User: A tryptophan sits on a strand of my target, a response regulator from Oligoflexus, possibly just one domain of it. How does this 84-residue minibinder meet that strand?

Target: MIQKPCLIIAEDSRTIRDQLLFFLKLPELDVLPAEDGIEALALFDANKDRVRIILTDIHMPKLEGLELARILREDRSFTGPIIVLTQQGDNAMIRKARELGVNGWLIKPFKGEELLQIIKRILSEEKQKKKEVS

Starting binder: NNNSPPKLRILKKERDGDIVAYILEVEVGDKKIIFRITVNVKEGKLLAIRWDKNDLTDDEFDRALDALFQFIDDVFLEYLLENQ

Predicted complex (target, then binder):
């Protein structure tokens, strides 16, 4: 049986975290919430083989989102999408995030339908990449 | 690999209501980067920017990103003009 894919959300705002869980209700996807980068990393280590997407805010207690991304790339060899939840930033912020291993922005504020369509596209793209490699 | 401006082309466009997703290739010199964007054309909002793994330098990435944002502005202008 193929493991159910999961998405980790690292977001220290309880209100935003609850909204993301509500918006991302998909029967084929486990959405695992984390309050900070340390908890997100623990969830990753516990679910390594089935983690398909990391969504992270930038500013979080204990371990910030960009440092979480660097650890996942350098120390955990995670190759899947790491996407930052942010207000629209300038080119320098996008470049800095790229240097630290991020490969996408999701721009706040977003509606539930918008977020769900974006996540579905990412999941579809990851499935296609997996088929072409295998 | 000279002072030529980056070249952008649409590899794929998918629309679902007000939400449009693009897969874009940007050529900077002899290198390429794939951007994947999602926009809401009715509200004129950029929703997501993603990029595939690439070997662009920081300066090359900045030039590619400038081309991407110009494309996004053009998309919003085109929608506005077509729906007046």
């Amino acid at each position: 049986m193929i493991q159910k894919p999961c998405l980790i959300i690292a977001e220290d705002s309880r209100t935003i975290r609850d909204q993301l869980l509500f918006f991302l209700k998909l029967p084929e996807l486990d959405v695992l919430p984390a309050e900070d980068g340390i908890e997100a990393l623990a969830l990753f280590d516990a679910n390594k083989d089935r983690v398909r997407i990391i969504l992270t805010d930038i500013h979080m207690p204990k371990l910030e989102g960009l440092e979480l991304a660097r650890i996942l790339r350098e120390d955990r060899s995670f190759t899947g999408p790491i996407i930052v939840l942010t207000q629209q930033g300038d080119n320098a912020m996008i470049r800095k995030a790229r240097e630290l291993g991020v490969n996408g922005w999701l721009i706040k504020p977003f509606k539930g339908e918008e977020l769900l369509q974006i996540i579905k596209r990412i999941l579809s793209e990851e499935k296609q990449k997996k088929k072409e490699v295998s | 690999n000279n002072n030529s401006p980056p070249k952008l082309r649409i590899l794929k466009k998918e629309r679902d209501g007000d939400i449009v997703a693009y897969i874009l290739e940007v050529e900077v010199g002899d290198k390429k980067i794939i951007f994947r964007i999602t926009v809401n054309v009715k509200e004129g909002k950029l929703l997501a920017i993603r990029w595939d793994k690439n070997d662009l330098t920081d300066d090359e990435f900045d030039r590619a990103l400038d081309a991407l944002f110009q494309f996004i502005d053009d998309v919003f202008l085109e929608y506005l003009l077509e729906n007046q």

Reply: The binder's fourth strand pairs with it through backbone hydrogen bonds around the target's W105, while the binder's sheet and helix cover the target helices on either side. All structures and binding effects here come from evaluating computer-built interfaces, not from measurement. Each candidate is compared with the parent sequence, the best design up to that point.

User: What does E43→D do in the binder's loop?

Reply: The modelled interface is about as good as before. The shorter acid still forms a salt bridge with the target's K111 and still sits near the like-charged E114. The binder's K45 loses its bridge to E114 at no evident cost. The parent sequence stays.

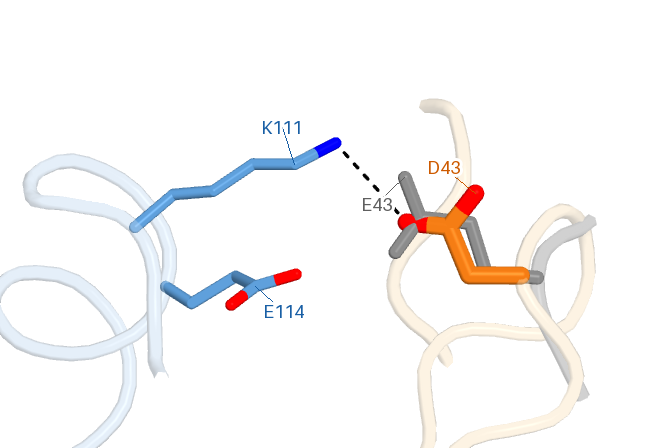
E43→D beside the target's K111 and E114, with the old side chain gray, the new one orange and target residues blue. Each close-up shows one of several predicted models, with close polar atoms joined by dashes; the text goes by what most predictions agree on, which may be fewer bonds.

User: And L56→F, in the loop before the binder's helix?

Reply: It is predicted to be tolerated, without gain, so leucine remains. Both residues hydrogen-bond to the target's R98 through the backbone, which a different side chain can leave intact.

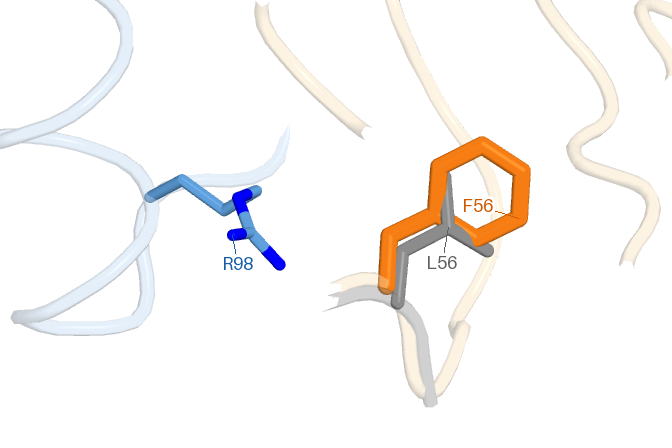
L56→F with the target's R98.

User: What about F69→L in the helix?

Reply: This candidate performs on a par with the parent sequence in silico and is set aside. Phenylalanine rests against the target's I94, whereas leucine only grazes N91. The binder's L46 also picks up a contact with the target's I107.

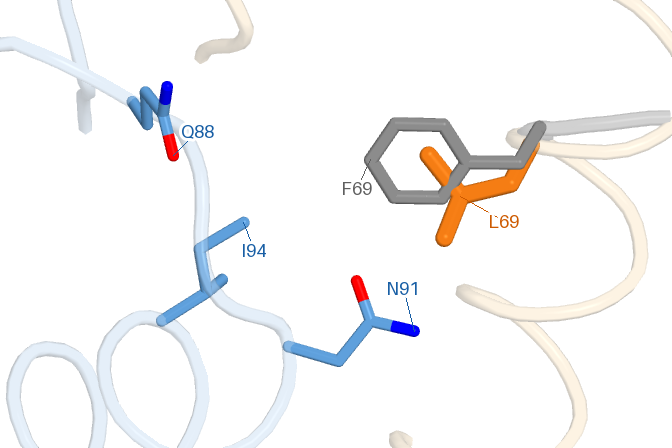
F69→L with the target's Q88, N91 and I94.

User: How does D58→P fare, earlier in that helix?

Reply: No real change in binding is expected, and D58 stays. Aspartate lies against the target's R95 and bridges to R98, but is also near the acidic E99. Proline only brushes these residues, so lost attraction and relieved repulsion may cancel. The contact between binder L46 and target I107 appears again.

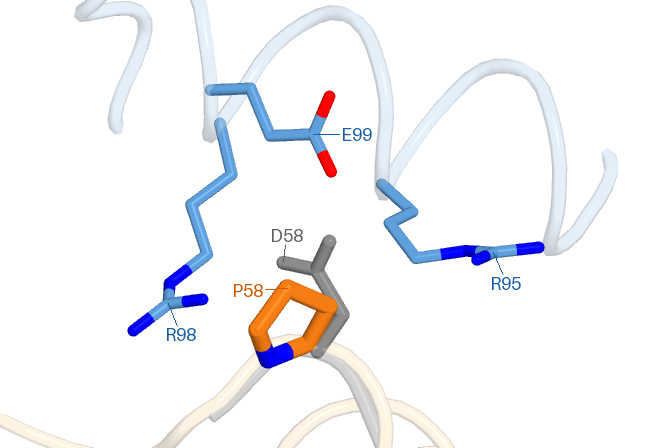
D58→P with the target's R95, R98 and E99.

User: What happens with E14→M on the first strand?

Reply: The prediction is neutral, leaving the parent sequence in place. A salt bridge with the target's R121 gives way to a glancing contact, which suggests that this charge pair contributes little. Here too, binder L46 meets target I107.

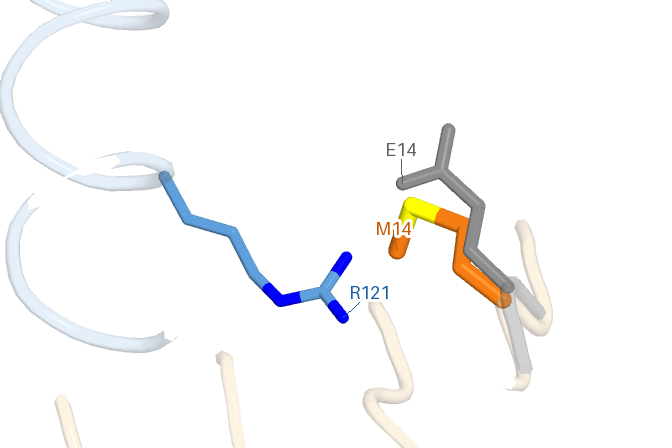
E14→M with the target's R121.

User: And W51→V on the fourth strand?

Reply: The modelled interface improves, and this candidate becomes the parent sequence. Tryptophan lies against the target's I94, R98 and V102 through G104, and hydrogen-bonds to the V102 backbone. Valine gives these up, keeps the backbone pairing with N103 and settles against W105. Its branched side chain suits a strand and may let the paired strands fit more comfortably.

The binder's R50 leaves the target's I83, and L46 gains I107, though that contact also arose in neutral candidates and is unlikely to explain the gain alone.

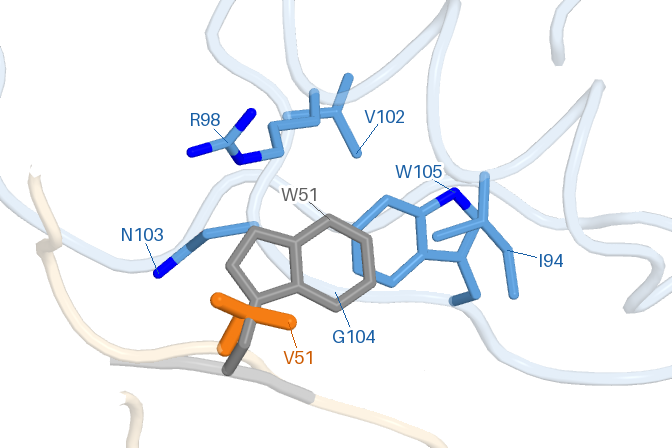
W51→V with the target's I94, R98, V102, N103, G104 and W105.

User: What does D16→Y do on the first strand?

Reply: It makes no appreciable difference in silico and is not kept. Aspartate and tyrosine both just skim the target's Q117, so the ring finds no new surface to cover.

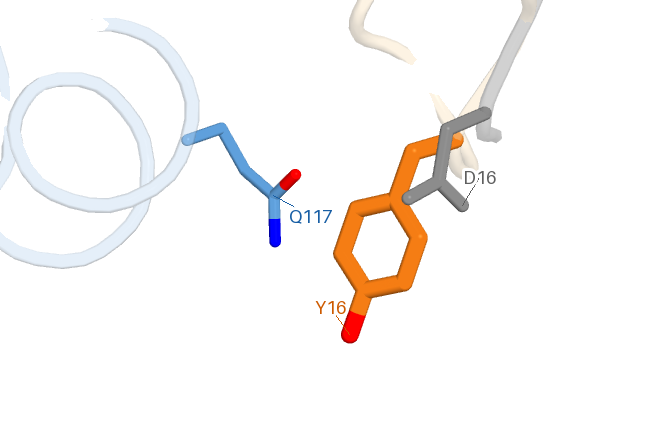
D16→Y with the target's Q117.

User: What about N54→H, in the loop after the fourth strand?

Reply: This candidate is expected to be a weaker binder, so N54 stays. Asparagine hydrogen-bonds to the target's R98, while histidine hardly reaches it. The bulkier ring probably cannot place an acceptor where the arginine needs one. The binder's I19 also loses contact with the target's Q117.

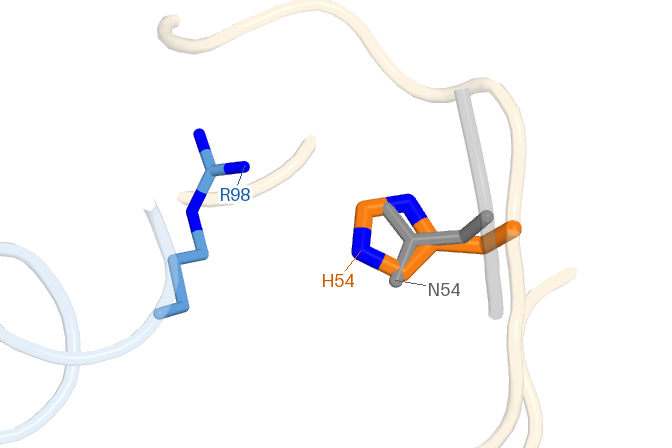
N54→H with the target's R98.

User: How does L47→P fare on the fourth strand?

Reply: The substitution is predicted to be damaging and is dropped. Backbone hydrogen bonding with the target's I107 survives, but leucine's contacts with E114 and I118 disappear. Losing that cover is a likely cause, and proline's constrained backbone also suits strands poorly.

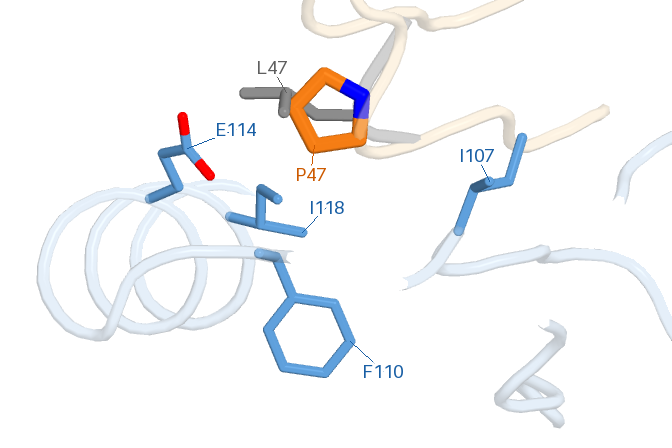
L47→P with the target's I107, F110, E114 and I118.

User: And I49→Q, further along that strand?

Reply: It underperforms in silico, so isoleucine is retained. Both residues pair with the backbone of the target's W105 and lie against that residue, and the visible loss is between binder L46 and target I107. The contacts explain little, but a polar amide is plausibly a poorer neighbor for tryptophan than a branched hydrocarbon.

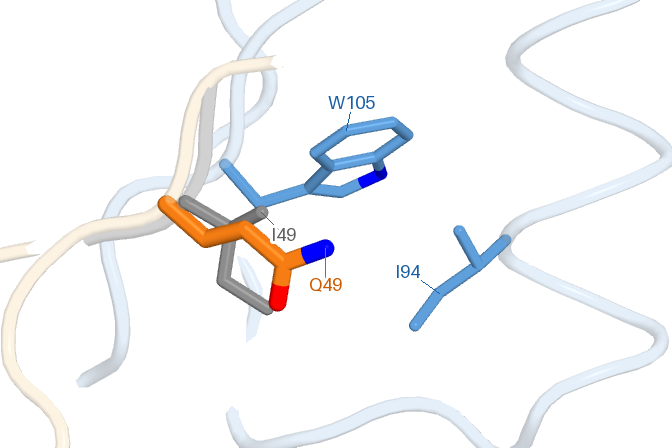
I49→Q with the target's I94 and W105.

User: What happens with D66→Q in the helix?

Reply: Predicted binding holds level, and the parent sequence is unchanged. Aspartate's hydrogen bond to the target's N91 is lost and glutamine finds no lasting partner, so that bond seems dispensable.

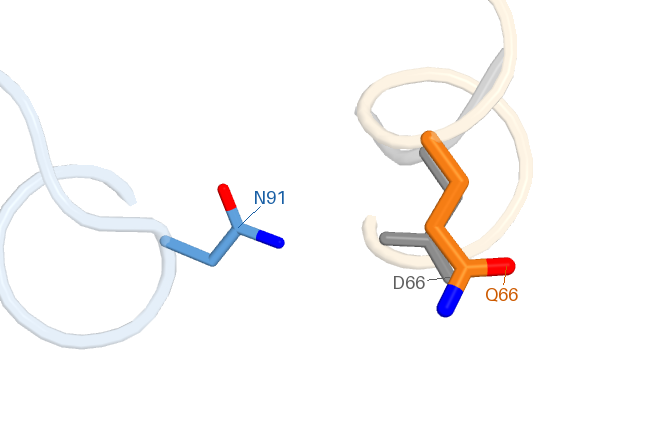
D66→Q with the target's N91.

User: What about L56→I?

Reply: The modelled interface neither improves nor deteriorates, and L56 remains. As with phenylalanine, the backbone hydrogen bond to the target's R98 persists, apparently indifferent to which of these nonpolar side chains is present.

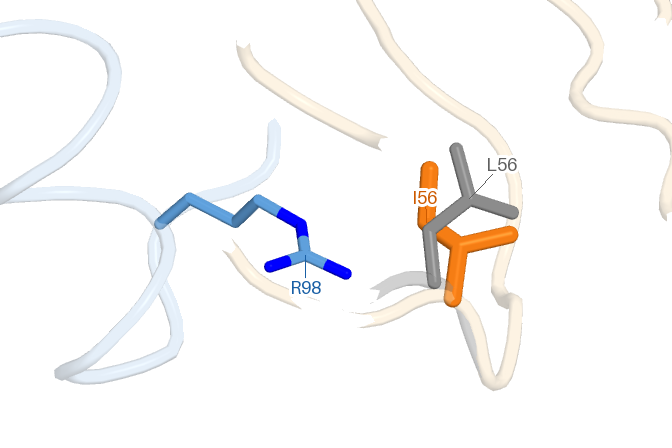
L56→I with the target's R98.

User: And the charge reversal E43→R?

Reply: It is predicted to be tolerated but brings no advantage, so it is not adopted. Glutamate is attracted to the target's K111 and repelled by E114. Arginine reverses this, bridging to E114 while sitting near K111, and adds a hydrogen bond to the P109 backbone. With both charges nearby, either sign seems to meet a similar compromise.

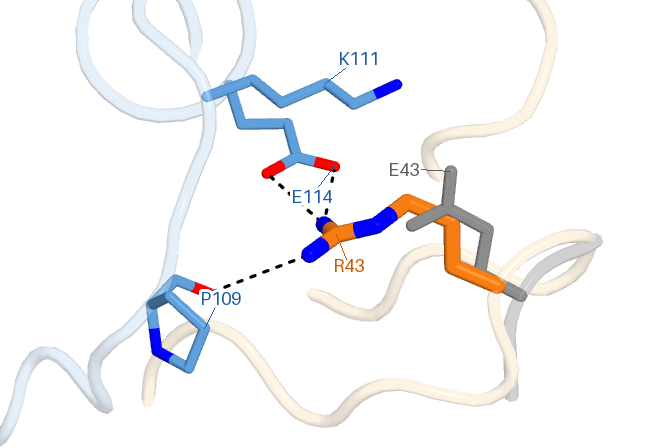
E43→R with the target's P109, K111 and E114.

User: How does F61→L fare in the helix?

Reply: The modelled interface deteriorates, and F61 stays. Phenylalanine lies against the target's I94 and R98, while leucine touches R95 and R98 but misses I94. The broad ring probably covers that hydrophobic spot better, and aromatic faces make good neighbors for arginine.

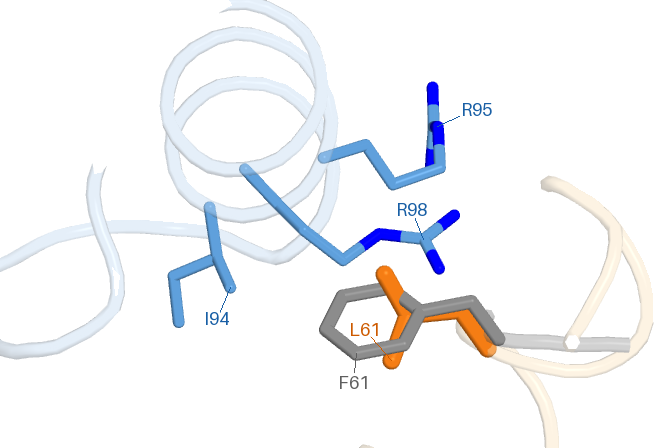
F61→L with the target's I94, R95 and R98.

User: What does A48→F do on the fourth strand?

Reply: This candidate outperforms the parent sequence in silico and replaces it, carrying V51 along. Alanine reaches only the target's I118. Phenylalanine extends to I83, G104, W105, L106 and I122 as well, apparently filling a hydrophobic pocket between the target's strands and helix. The binder's R50 gives up G104 and I122, so the ring takes over nonpolar surface from a charged residue.

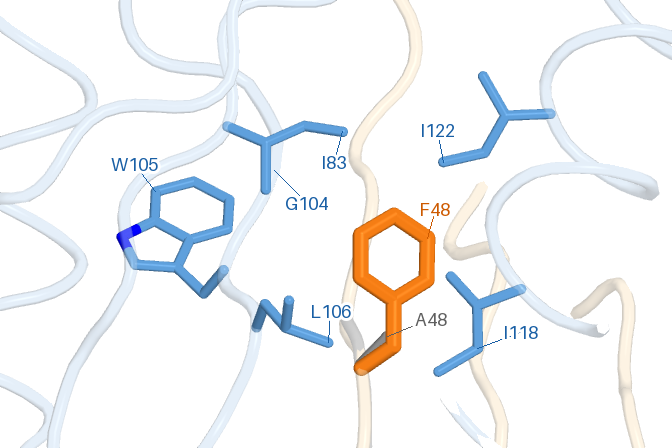
A48→F with the target's I83, G104, W105, L106, I118 and I122.

User: And E14→L?

Reply: Binding is expected to be much the same, so E14 stays. Like methionine, leucine gives up the salt bridge and scarcely meets the target's R121, again suggesting that the bridge is optional.

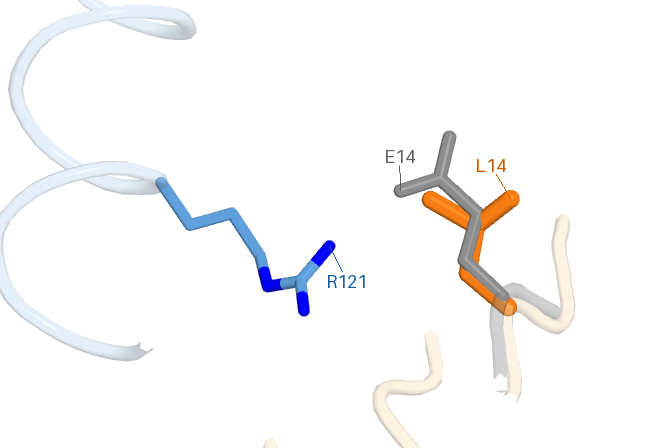
E14→L with the target's R121.

User: What about A21→D on the second strand?

Reply: The candidate ties with the parent sequence in silico and is not carried forward. Aspartate keeps alanine's contact with the target's R121 and adds a salt bridge, while binder I49 gains a contact with target I107. The cost of stripping water from the charges may offset their attraction.

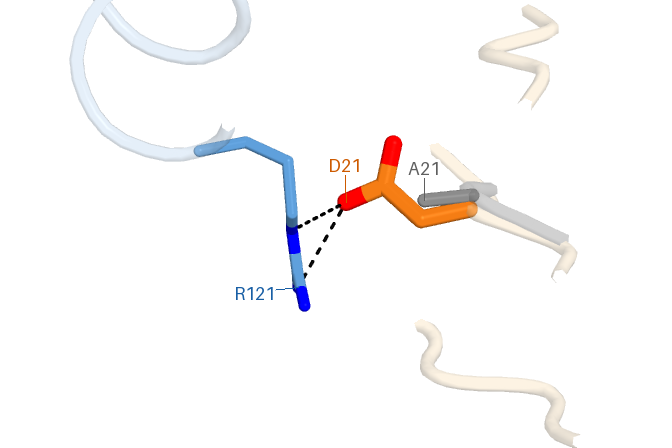
A21→D with the target's R121.

User: What happens with N54→S?

Reply: The substitution is predicted to be neutral, and N54 is retained. Serine, unlike histidine, preserves the hydrogen bond to the target's R98, which fits a preference for a small polar residue here. The binder's V51 gains side-chain contact with the target's N103, and D58 loses its bridge to R98.

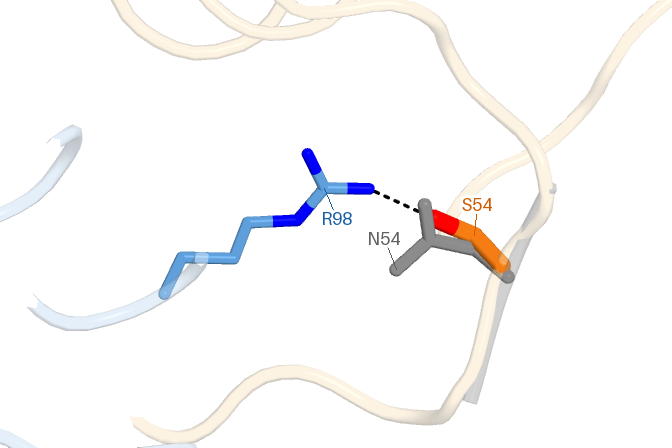
N54→S with the target's R98.

User: Which design comes out best overall?

Reply: The one combining W51→V and A48→F. It is expected to be a far stronger binder than the starting design, and its interface is modelled with confidence.

Final binder: NNNSPPKLRILKKERDGDIVAYILEVEVGDKKIIFRITVNVKEGKLLFIRVDKNDLTDDEFDRALDALFQFIDDVFLEYLLENQ

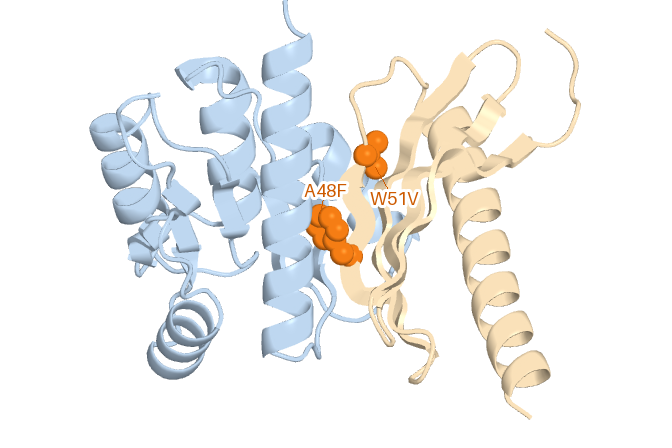
The whole final complex, with the target pale blue, the binder pale orange and the side chains that differ from the start as orange spheres.

User: So what does this target want from a binder?

Reply: The predictions favor a strand that pairs with the target's N103, W105 and I107 and carries nonpolar side chains of suitable size. On the binder, that means phenylalanine at 48 for the pocket lined by the target's I83, L106, I118 and I122, leucine at 47 against the target's E114, and compact branched residues at 49 and 51 beside the target's W105. Off the strand, they favor an aromatic ring at binder position 61 over the target's I94 and R98, and a small polar residue at 54 that hydrogen-bonds to that arginine.

Binder positions 14, 16, 21, 43, 56, 58, 66 and 69 accept the substitutions tried, and adding or removing a single salt bridge there has little predicted effect. The choices to avoid, by these predictions, are proline at 47, a pocket left underfilled by alanine at 48, polar glutamine at 49, bulky tryptophan at 51, histidine at 54 and leucine in place of the ring at 61.